Design review of a minibinder against Arabidopsis PLR1

The site on chloroplastic pyridoxal reductase (PLR1) from Arabidopsis thaliana poses a mixed chemical problem. Aromatic and aliphatic side chains lie among polar groups and loop backbone, so a binder must cover greasy surface without stranding hydrogen-bond partners. Every structure and effect on binding described here comes from computation, not experiment.

Target sequence: CSNNTSNITTFKPLKLPLFWPWQKVKMGPLSVSPMGFGTWAWGNQLLWGYQTSMDDQLQQAFELALENGINLFDTADSYGTGRLNGQSERLLGKFIKESQGLKGKQNEVVVATKFAAYPWRLTSGQFVNACRASLDRLQIDQLGIGQLHWSTASYAPLQELVLWDGLVQMYEKGLVRAVGVSNYGPQQLVKIHDYLKTRGVPLCSAQVQFSLLSMGKEQLEIKSICDELGIRLISYSPLGLGMLTGKYSSSKLPTGPRSLLFRQILPGLEPLLLALSEIAKKRGKTMPQVAINWCICKGTVPIPGIKSVRHVEDNLGALGWKLTNDEQLQLEYAAKESPKSMIQNIFQTR

Starting binder, 93 residues: MKIRVEIRVESDDPEVLRYIALMIKWLVEEIAKKYGVKVEVEIEERDGELRIRVEIEGDNPEALEKALEELLFRILYLALELGAIVEIRIERE

Structure prediction before any mutation:
Amino acid sequence: CSNNTSNITTFKPLKLPLFWPWQKVKMGPLSVSPMGFGTWAWGNQLLWGYQTSMDDQLQQAFELALENGINLFDTADSYGTGRLNGQSERLLGKFIKESQGLKGKQNEVVVATKFAAYPWRLTSGQFVNACRASLDRLQIDQLGIGQLHWSTASYAPLQELVLWDGLVQMYEKGLVRAVGVSNYGPQQLVKIHDYLKTRGVPLCSAQVQFSLLSMGKEQLEIKSICDELGIRLISYSPLGLGMLTGKYSSSKLPTGPRSLLFRQILPGLEPLLLALSEIAKKRGKTMPQVAINWCICKGTVPIPGIKSVRHVEDNLGALGWKLTNDEQLQLEYAAKESPKSMIQNIFQTR
Amino acid sequence: MKIRVEIRVESDDPEVLRYIALMIKWLVEEIAKKYGVKVEVEIEERDGELRIRVEIEGDNPEALEKALEELLFRILYLALELGAIVEIRIERE
């Protein structure tokens, strides 16, 4: 069966920005799915309740994402609590290696990791060695994206230049296909972009907290700079640590330390949560699907977490459709009318 | 008016613990300046654990709650970024 009509003598492809997984977006030299997945929960015992008994389900969730055309997975060398430090990278590497769908094609997955700007990483060689350690834990020869996890400009500006040189060396040595940053504010983002450009290294991605709960003036300025400079913005925490899911209320809080934040913030989110619920109902979608779709509509690549097969199934439902401009404006106005929002990561700079 | 926050942080790496302690000291000073509140910090380190006691005091209840809110957000993100286990208790007077 053909969707083409026999009436057309010259065919113009219908360009619908529906965010299908095969409609890849450019991220420097890379083509990535319009949504990726974050592995922040993998090895995080406290905030996300990780236990090793979950590994089989996480692996199944990883495979489900792959089968549905997701090729971007974000991790970090610091992910994993306590004795599980580095566990997120080890699990991702294991799942890539064991994947039957990737047999002989492991390079088709875009692995993005982040290297912590620890104060003991004082030479560019030490920073390059952090990248080599990540490659070892991941059991791969080359990263898709190597990212500086945060800026040290506020307290160690000389260290930051050393870390920038480390990114240059990672790129020049072929350890990474692309270079990015995380938690960079508008001023530092322009500075690193210019620094890398003079050394022949394109800055391909910037990763910040960006969501209906984190779209204030500074985050919008970061987005505008990314658009101007050809940098792809990656949105972390697109669901506000779960606040945008509709699963919680003042009488139904999550377990663990998130309950403290939810108690402070959720009562002030009613206008936004109602708008999300209304649009979700109208479109036959879930609230997480609407919130993630909004991030994609803004031209970002969101990376919701992988916690279970069911969470991945739900998040994949954010793809294949698009909020109308009116629906986007409705959500944005409701977010602005809400007296509460997310506060930025301690590491986000000016 | 006072808010007391007790924070327990665990990590296998003592350098990460010391870095977290320094970041929290920096954070509470920034919060005190931003919200015009008085903040006192007491940090105790022992094998694999920090105990941090923060007292936030001021005359404006709204400023105290905003200071607490920012402290909570930033501590949770700090723990997430550095792979640390954190427990937080809050007591209001």
């Amino acid at each position: 069966c053909s969707n083409n009509t026999s009436n057309i003598t010259t065919f113009k492809p219908l360009k619908l920005p529906l965010f299908w997984p095969w409609q890849k977006v450019k991220m420097g030299p890379l083509s990535v799915s319009p949504m990726g997945f974050g592995t922040w929960a993998w090895g995080n015992q406290l905030l996300w309740g990780y236990q090793t008994s979950m590994d089989d389900q996480l692996q199944q969730a990883f495979e489900l994402a792959l089968e549905n055309g997701i090729n971007l997975f974000d991790t970090a060398d610091s992910y994993g609590t306590g004795r599980l430090n580095g566990q997120s990278e080890r699990l991702l590497g294991k799942f890539i290696k064991e994947s039957q769908g990737l047999k002989g094609k492991q390079n088709e997955v875009v692995v993005a990791t982040k290297f912590a700007a620890y104060p003991w990483r004082l030479t560019s060689g030490q920073f390059v060695n952090a990248c080599r350690a990540s490659l070892d834990r991941l059991q791969i020869d080359q990263l898709g994206i190597g990212q500086l996890h945060w800026s040290t400009a506020s307290y160690a500006p000389l260290q930051e230049l050393v870390l920038w040189d480390g990114l240059v060396q990672m790129y020049e040595k072929g350890l990474v296909r692309a270079v990015g940053v995380s938690n960079y504010g508008p001023q530092q983002l322009v500075k690193i972009h210019d620094y890398l450009k003079t050394r022949g290294v394109p800055l391909c991605s910037a990763q910040v907290q960006f969501s209906l709960l984190s779209m204030g003036k500074e985050q919008l300025e970061i987005k505008s700079i990314c658009d101007e400079l050809g940098i792809r913005l990656i949105s972390y925490s697109p669901l506000g640590l779960g606040m945008l899911t509709g699963k919680y209320s003042s009488s139904k809080l999550p377990t663990g330390p998130r309950s403290l934040l939810f108690r402070q913030i959720l009562p002030g989110l009613e206008p936004l949560l109602l708008a999300l619920s209304e649009i979700a109902k109208k479109r036959g979608k879930t609230m997480p699907q609407v919130a993630i779709n909004w991030c994609i509509c803004k031209g970002t690549v969101p990376i919701p977490g992988i916690k279970s097969v069911r969470h991945v199934e739900d998040n994949l439902g954010a793809l294949g459709w698009k909020l109308t401009n009116d629906e986007q404006l409705q959500l944005e106005y409701a977010a602005k009318e809400s007296p509460k929002s997310m506060i930025q990561n301690i590491f986000q700079t000016r | 008016m006072k808010i007391r926050v007790e924070i327990r942080v665990e990590s296998d790496d003592p350098e990460v613990l010391r870095y977290i302690a320094l970041m929290i000291k920096w954070l509470v000073e920034e919060i005190a300046k931003k919200y015009g509140v008085k903040v006192e910090v007491e940090i105790e380190e022992r094998d694999g654990e920090l105990r941090i006691r923060v007292e936030i005091e001021g005359d404006n209840p709204e400023a105290l709650e905003k200071a607490l809110e920012e402290l909570l957000f930033r501590i949770l993100y700090l723990a997430l970024e550095l792979g640390a286990i954190v427990e937080i208790r809050i007591e209001r007077e």

Each candidate applies its swaps to the running best, initially this binder.

1. The candidate combines V16W, L72F, Y77Q, E81L and I85N. On the binder's second helix, Y77 hydrogen-bonds to target Q209 and S237, and E81 to target H149, N183 and N345. Binder V16, L72 and I85 touch target Y118/W120, L260 and T81, respectively. The set underperforms in silico and is dropped. Q77 bonds to target backbone instead, and L81 keeps only its backbone bond to target S78. Losing the original polar network is a plausible cause, though no swap is isolated.

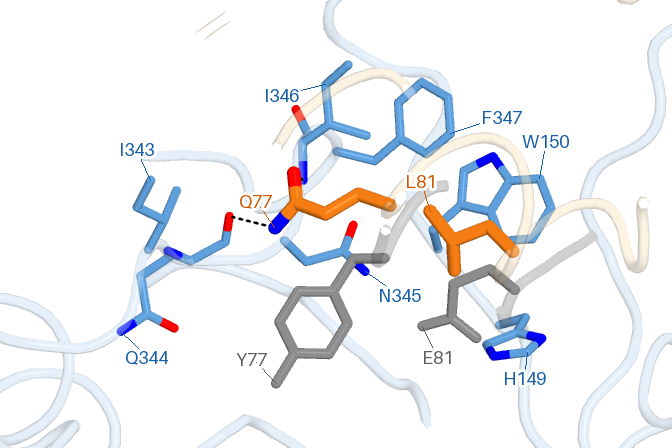
Swaps E81L and Y77Q, with old side chains gray, new ones orange, and target residues including H149, W150 and N345 blue. Dashes in these pictures mark polar contacts in a single prediction; some don't hold up in repeat predictions, and the text doesn't count them.

2. W26F, Y77L, E81S, G83N and V86S come together. Besides the polar pair Y77 and E81, they replace binder residues touching target I346, G82 and L46. The combination is predicted to be strongly deleterious and is discarded. No reliable bound arrangement emerges, so blaming the polar pair remains an inference.

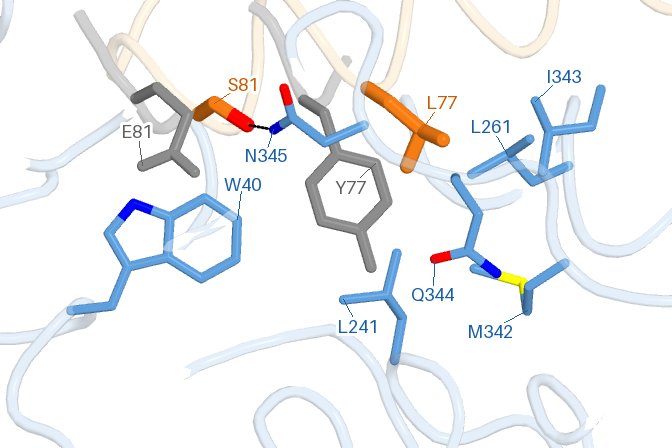
Y77L and E81S, with target W40, L241 and N345.

3. The swaps are M23L, A32S, L76M, L80R and I85E. Binder M23 touches target I346/F347, L76 meets P257/L261, L80 meets W40/L47 and I85 meets T81, while A32 has no lasting contact. This candidate slightly outperforms the start in silico and becomes the running best. M76 adds target L47 and R258, R80 lies against target W40 and Y236, and E85 hydrogen-bonds to target T81 and the L46 backbone. Any of these could contribute.

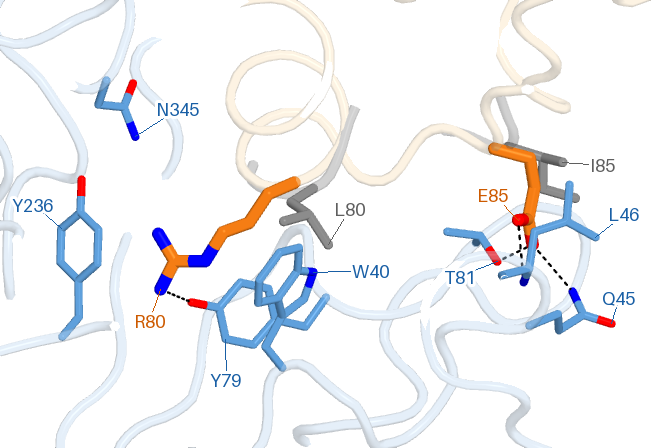
I85E and L80R, with target W40, L46, T81 and Y236.

4. V16L changes a first-helix contact with target W120, while M76L shortens a side chain spanning target L47, P257, R258 and L261. The pair is predicted to be neutral and is not kept. L16 still meets W120, and L76 retains P257 and L261, suggesting that methionine's extra reach matters little.

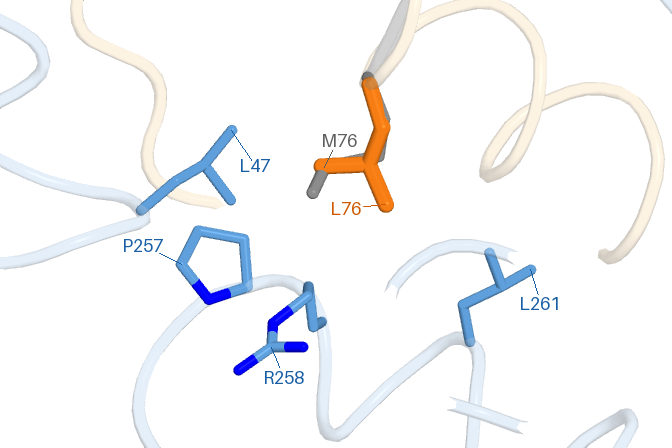
M76L, with target L47, P257, R258 and L261.

5. R80W alone replaces the second-helix arginine lying against target W40 and Y236. It underperforms by a large margin in silico, so R80 stays. W80 touches W40 and L47 but leaves Y236, and binder E69 loses packing against target Q264 and K340. The bulky indole may shift how the helix sits.

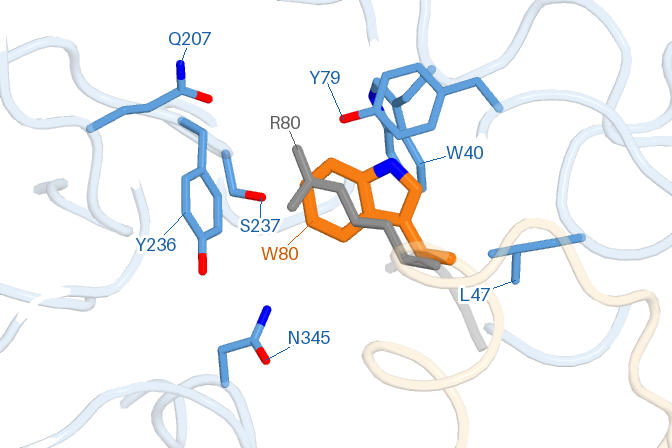
R80W, with target W40, L47 and Y236.

6. R80L replaces the same arginine, alongside S11T at a loop position without lasting target contact. The effect is predicted to be slightly deleterious, and neither swap is kept. L80 meets target L47 and W48 instead of W40 and Y236, and binder M76 loses target R258. Moving away from W40 may explain the small cost.

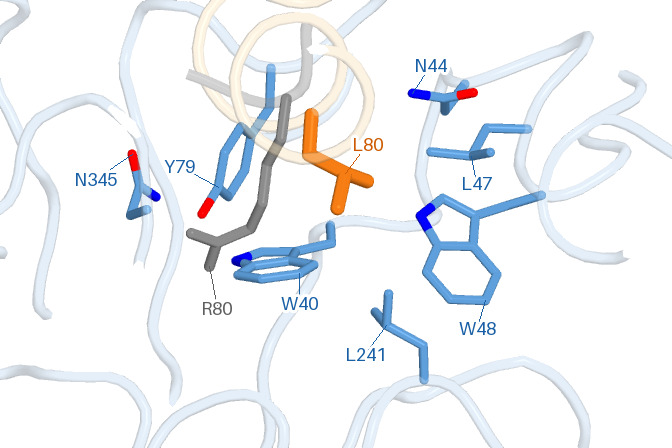
R80L, with target W40, L47 and W48.

7. M76L, R80I and E85D alter the methionine near target P257, the arginine against target W40 and Y236, and the strand glutamate bonded to target L46 and T81. The trio is predicted to be beneficial and becomes the running best. I80 touches W40 and L47, the shorter D85 keeps both hydrogen bonds, and L76 rests on P257 and L261. Since M76L belongs to a neutral pair in candidate 4, better fit at 80 or 85 seems the likelier cause.

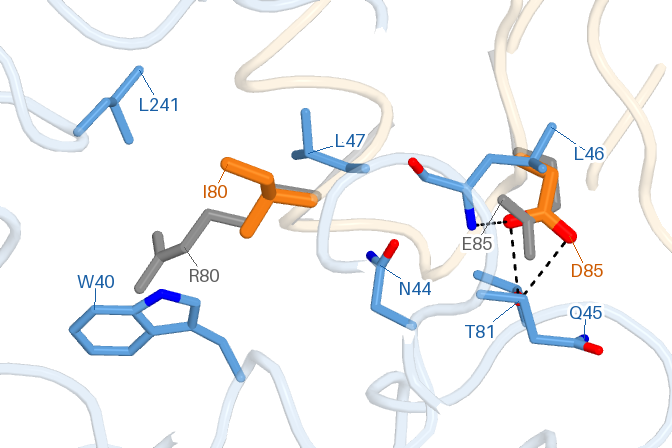
E85D and R80I, with target W40, L46, L47 and T81.

8. Y19F removes the hydroxyl from a first-helix tyrosine that hydrogen-bonds to target W150 and Y155 and rests against Y118 and P119. The swap is predicted to be neutral, and Y19 stays. F19 contacts target Y118, P119, W120, Y155 and F347, so ring packing may offset the lost bonds.

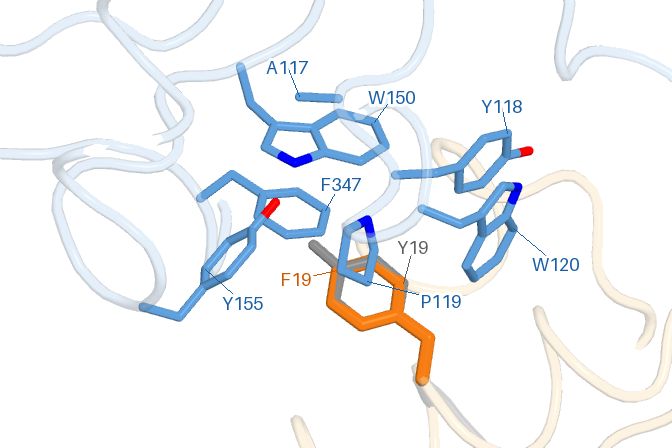
Y19F, with target Y118, P119, W150 and Y155.

9. E15R reverses the charge of a first-helix residue lying against target W120. It matches the running best in silico and is not adopted. R15 also rests on W120, suggesting that this contact depends little on charge.

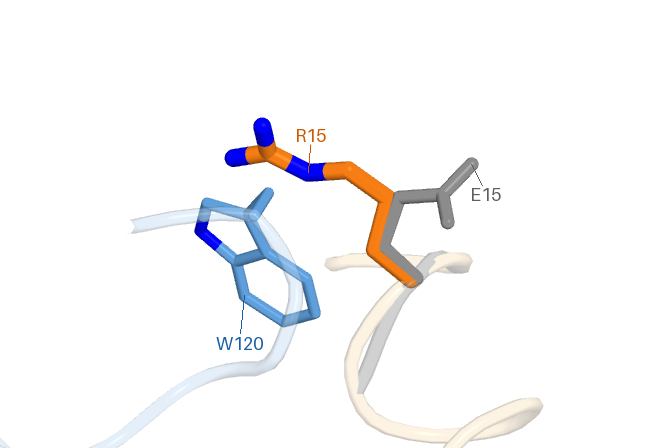
E15R, with target W120.

10. D13M replaces a loop aspartate that only grazes target W120. The prediction is neutral, leaving D13 in place. Methionine merely brushes target N85 and W120, probably too peripherally to bury much surface.

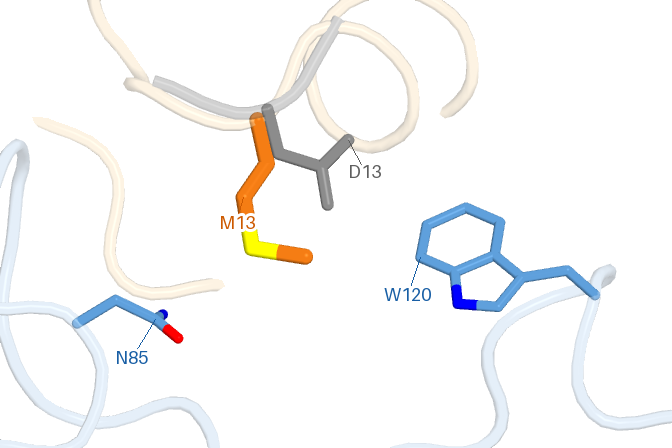
D13M, with target N85 and W120.

11. V16L and V28L enlarge two first-helix valines, the former against target Y118 and W120, the latter without a stable target partner. The pair is predicted to be neutral and is set aside. L16 keeps the same neighbours and L28 gains none, so the added carbons apparently find nothing useful to cover.

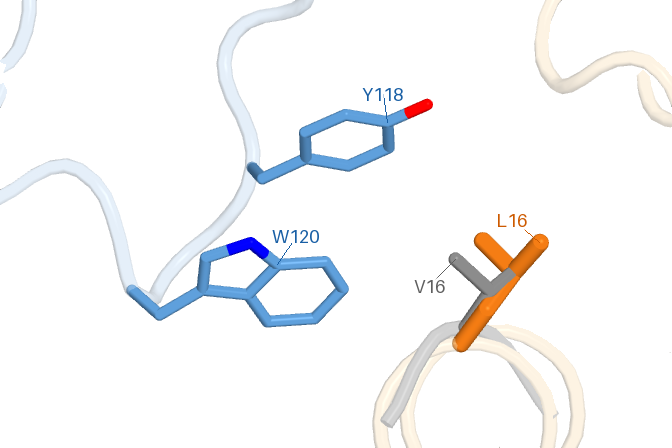
V16L, with target Y118 and W120.

12. E15R, E70M and L76F change residues touching target W120, I343 and P257/L261, respectively. Together they slightly outperform the running best in silico, and all are carried forward. R15 keeps W120, M70 hardly reaches I343, and F76 extends to target L47, L241 and R258. With E15R neutral alone, the ring's broader packing is a plausible explanation, but it is not tested separately.

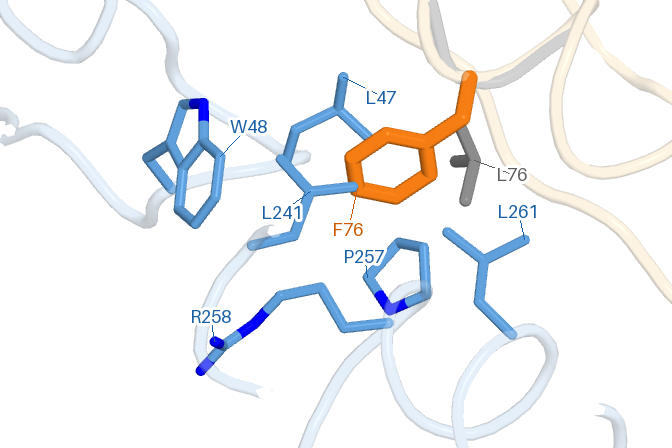
L76F, with target L47, L241, P257, R258 and L261.

13. D85V puts a nonpolar side chain where aspartate hydrogen-bonds to target T81 and the L46 backbone. It is predicted to be neutral, so D85 remains. Valine loses both bonds but still touches both residues, and its lower cost of shedding water may compensate.

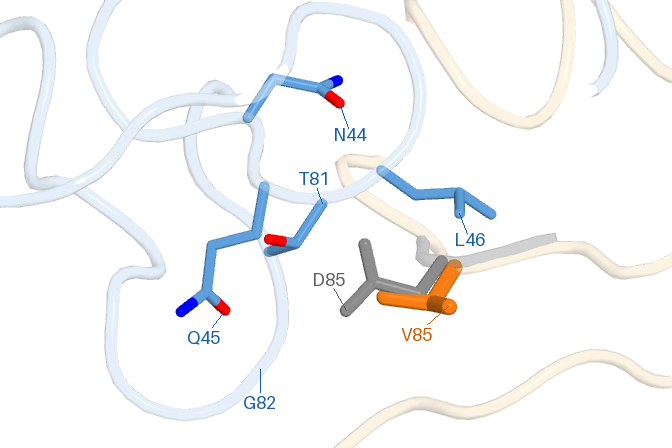
D85V, with target L46 and T81.

14. V16Q, I80Y and E87W replace residues against target Y118/W120, W40 and L46, respectively. The candidate performs about level with the running best in silico and is not kept. Q16 retains only glancing contact, W87 stays on L46, and Y80 hydrogen-bonds to target W40 and touches Y79. Gains and losses may cancel, but position 80 evidently can accommodate some aromatic rings.

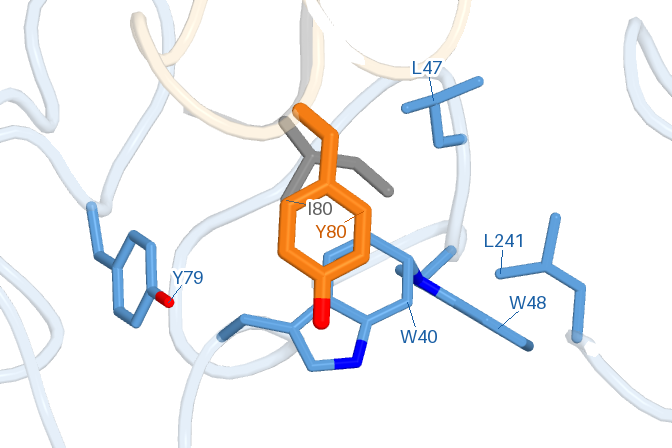
I80Y, with target W40, L47 and Y79.

The overall best is candidate 12, which far outperforms the start in silico and has a confidently modelled interface. It carries E15R, M23L, A32S, E70M, L76F, L80I and I85D.

Its sequence: MKIRVEIRVESDDPRVLRYIALLIKWLVEEISKKYGVKVEVEIEERDGELRIRVEIEGDNPEALEKALEMLLFRIFYLAIELGADVEIRIERE

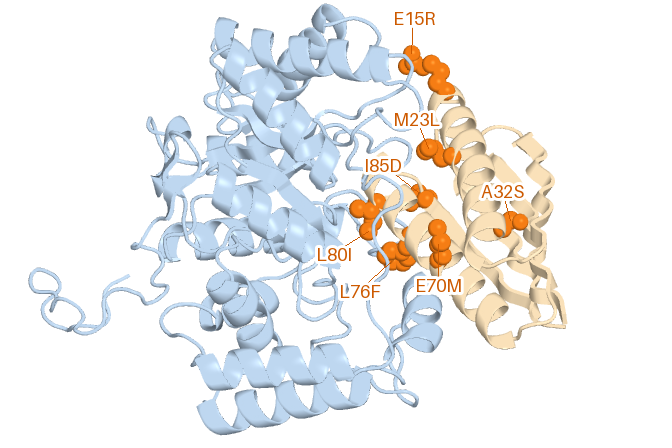
The whole final complex, with the target pale blue, the binder pale orange and side chains that differ from the start as orange spheres.

The predictions favor a second helix with polar anchors amid hydrophobic packing. Binder Y77 bonds to target Q209 and S237, and E81 to target H149, N183 and N345. Both candidates replacing this pair underperform, though each carries other swaps. Nearby, binder L72, F73 and F76 cover the target's helical patch around L260 and L261, while binder L23, W26 and L78 cover target I346 and F347.

Binder position 80 is best served by a side chain that stays against target W40, as isoleucine does in the best design. Position 19 accepts tyrosine or phenylalanine, and position 85 accepts compact aspartate or valine. The swaps tried at 13, 15 and 16 offer no clear predicted gain. The predictions argue against tryptophan at 80 and, more tentatively, against leucine there or giving up Y77 and E81 together.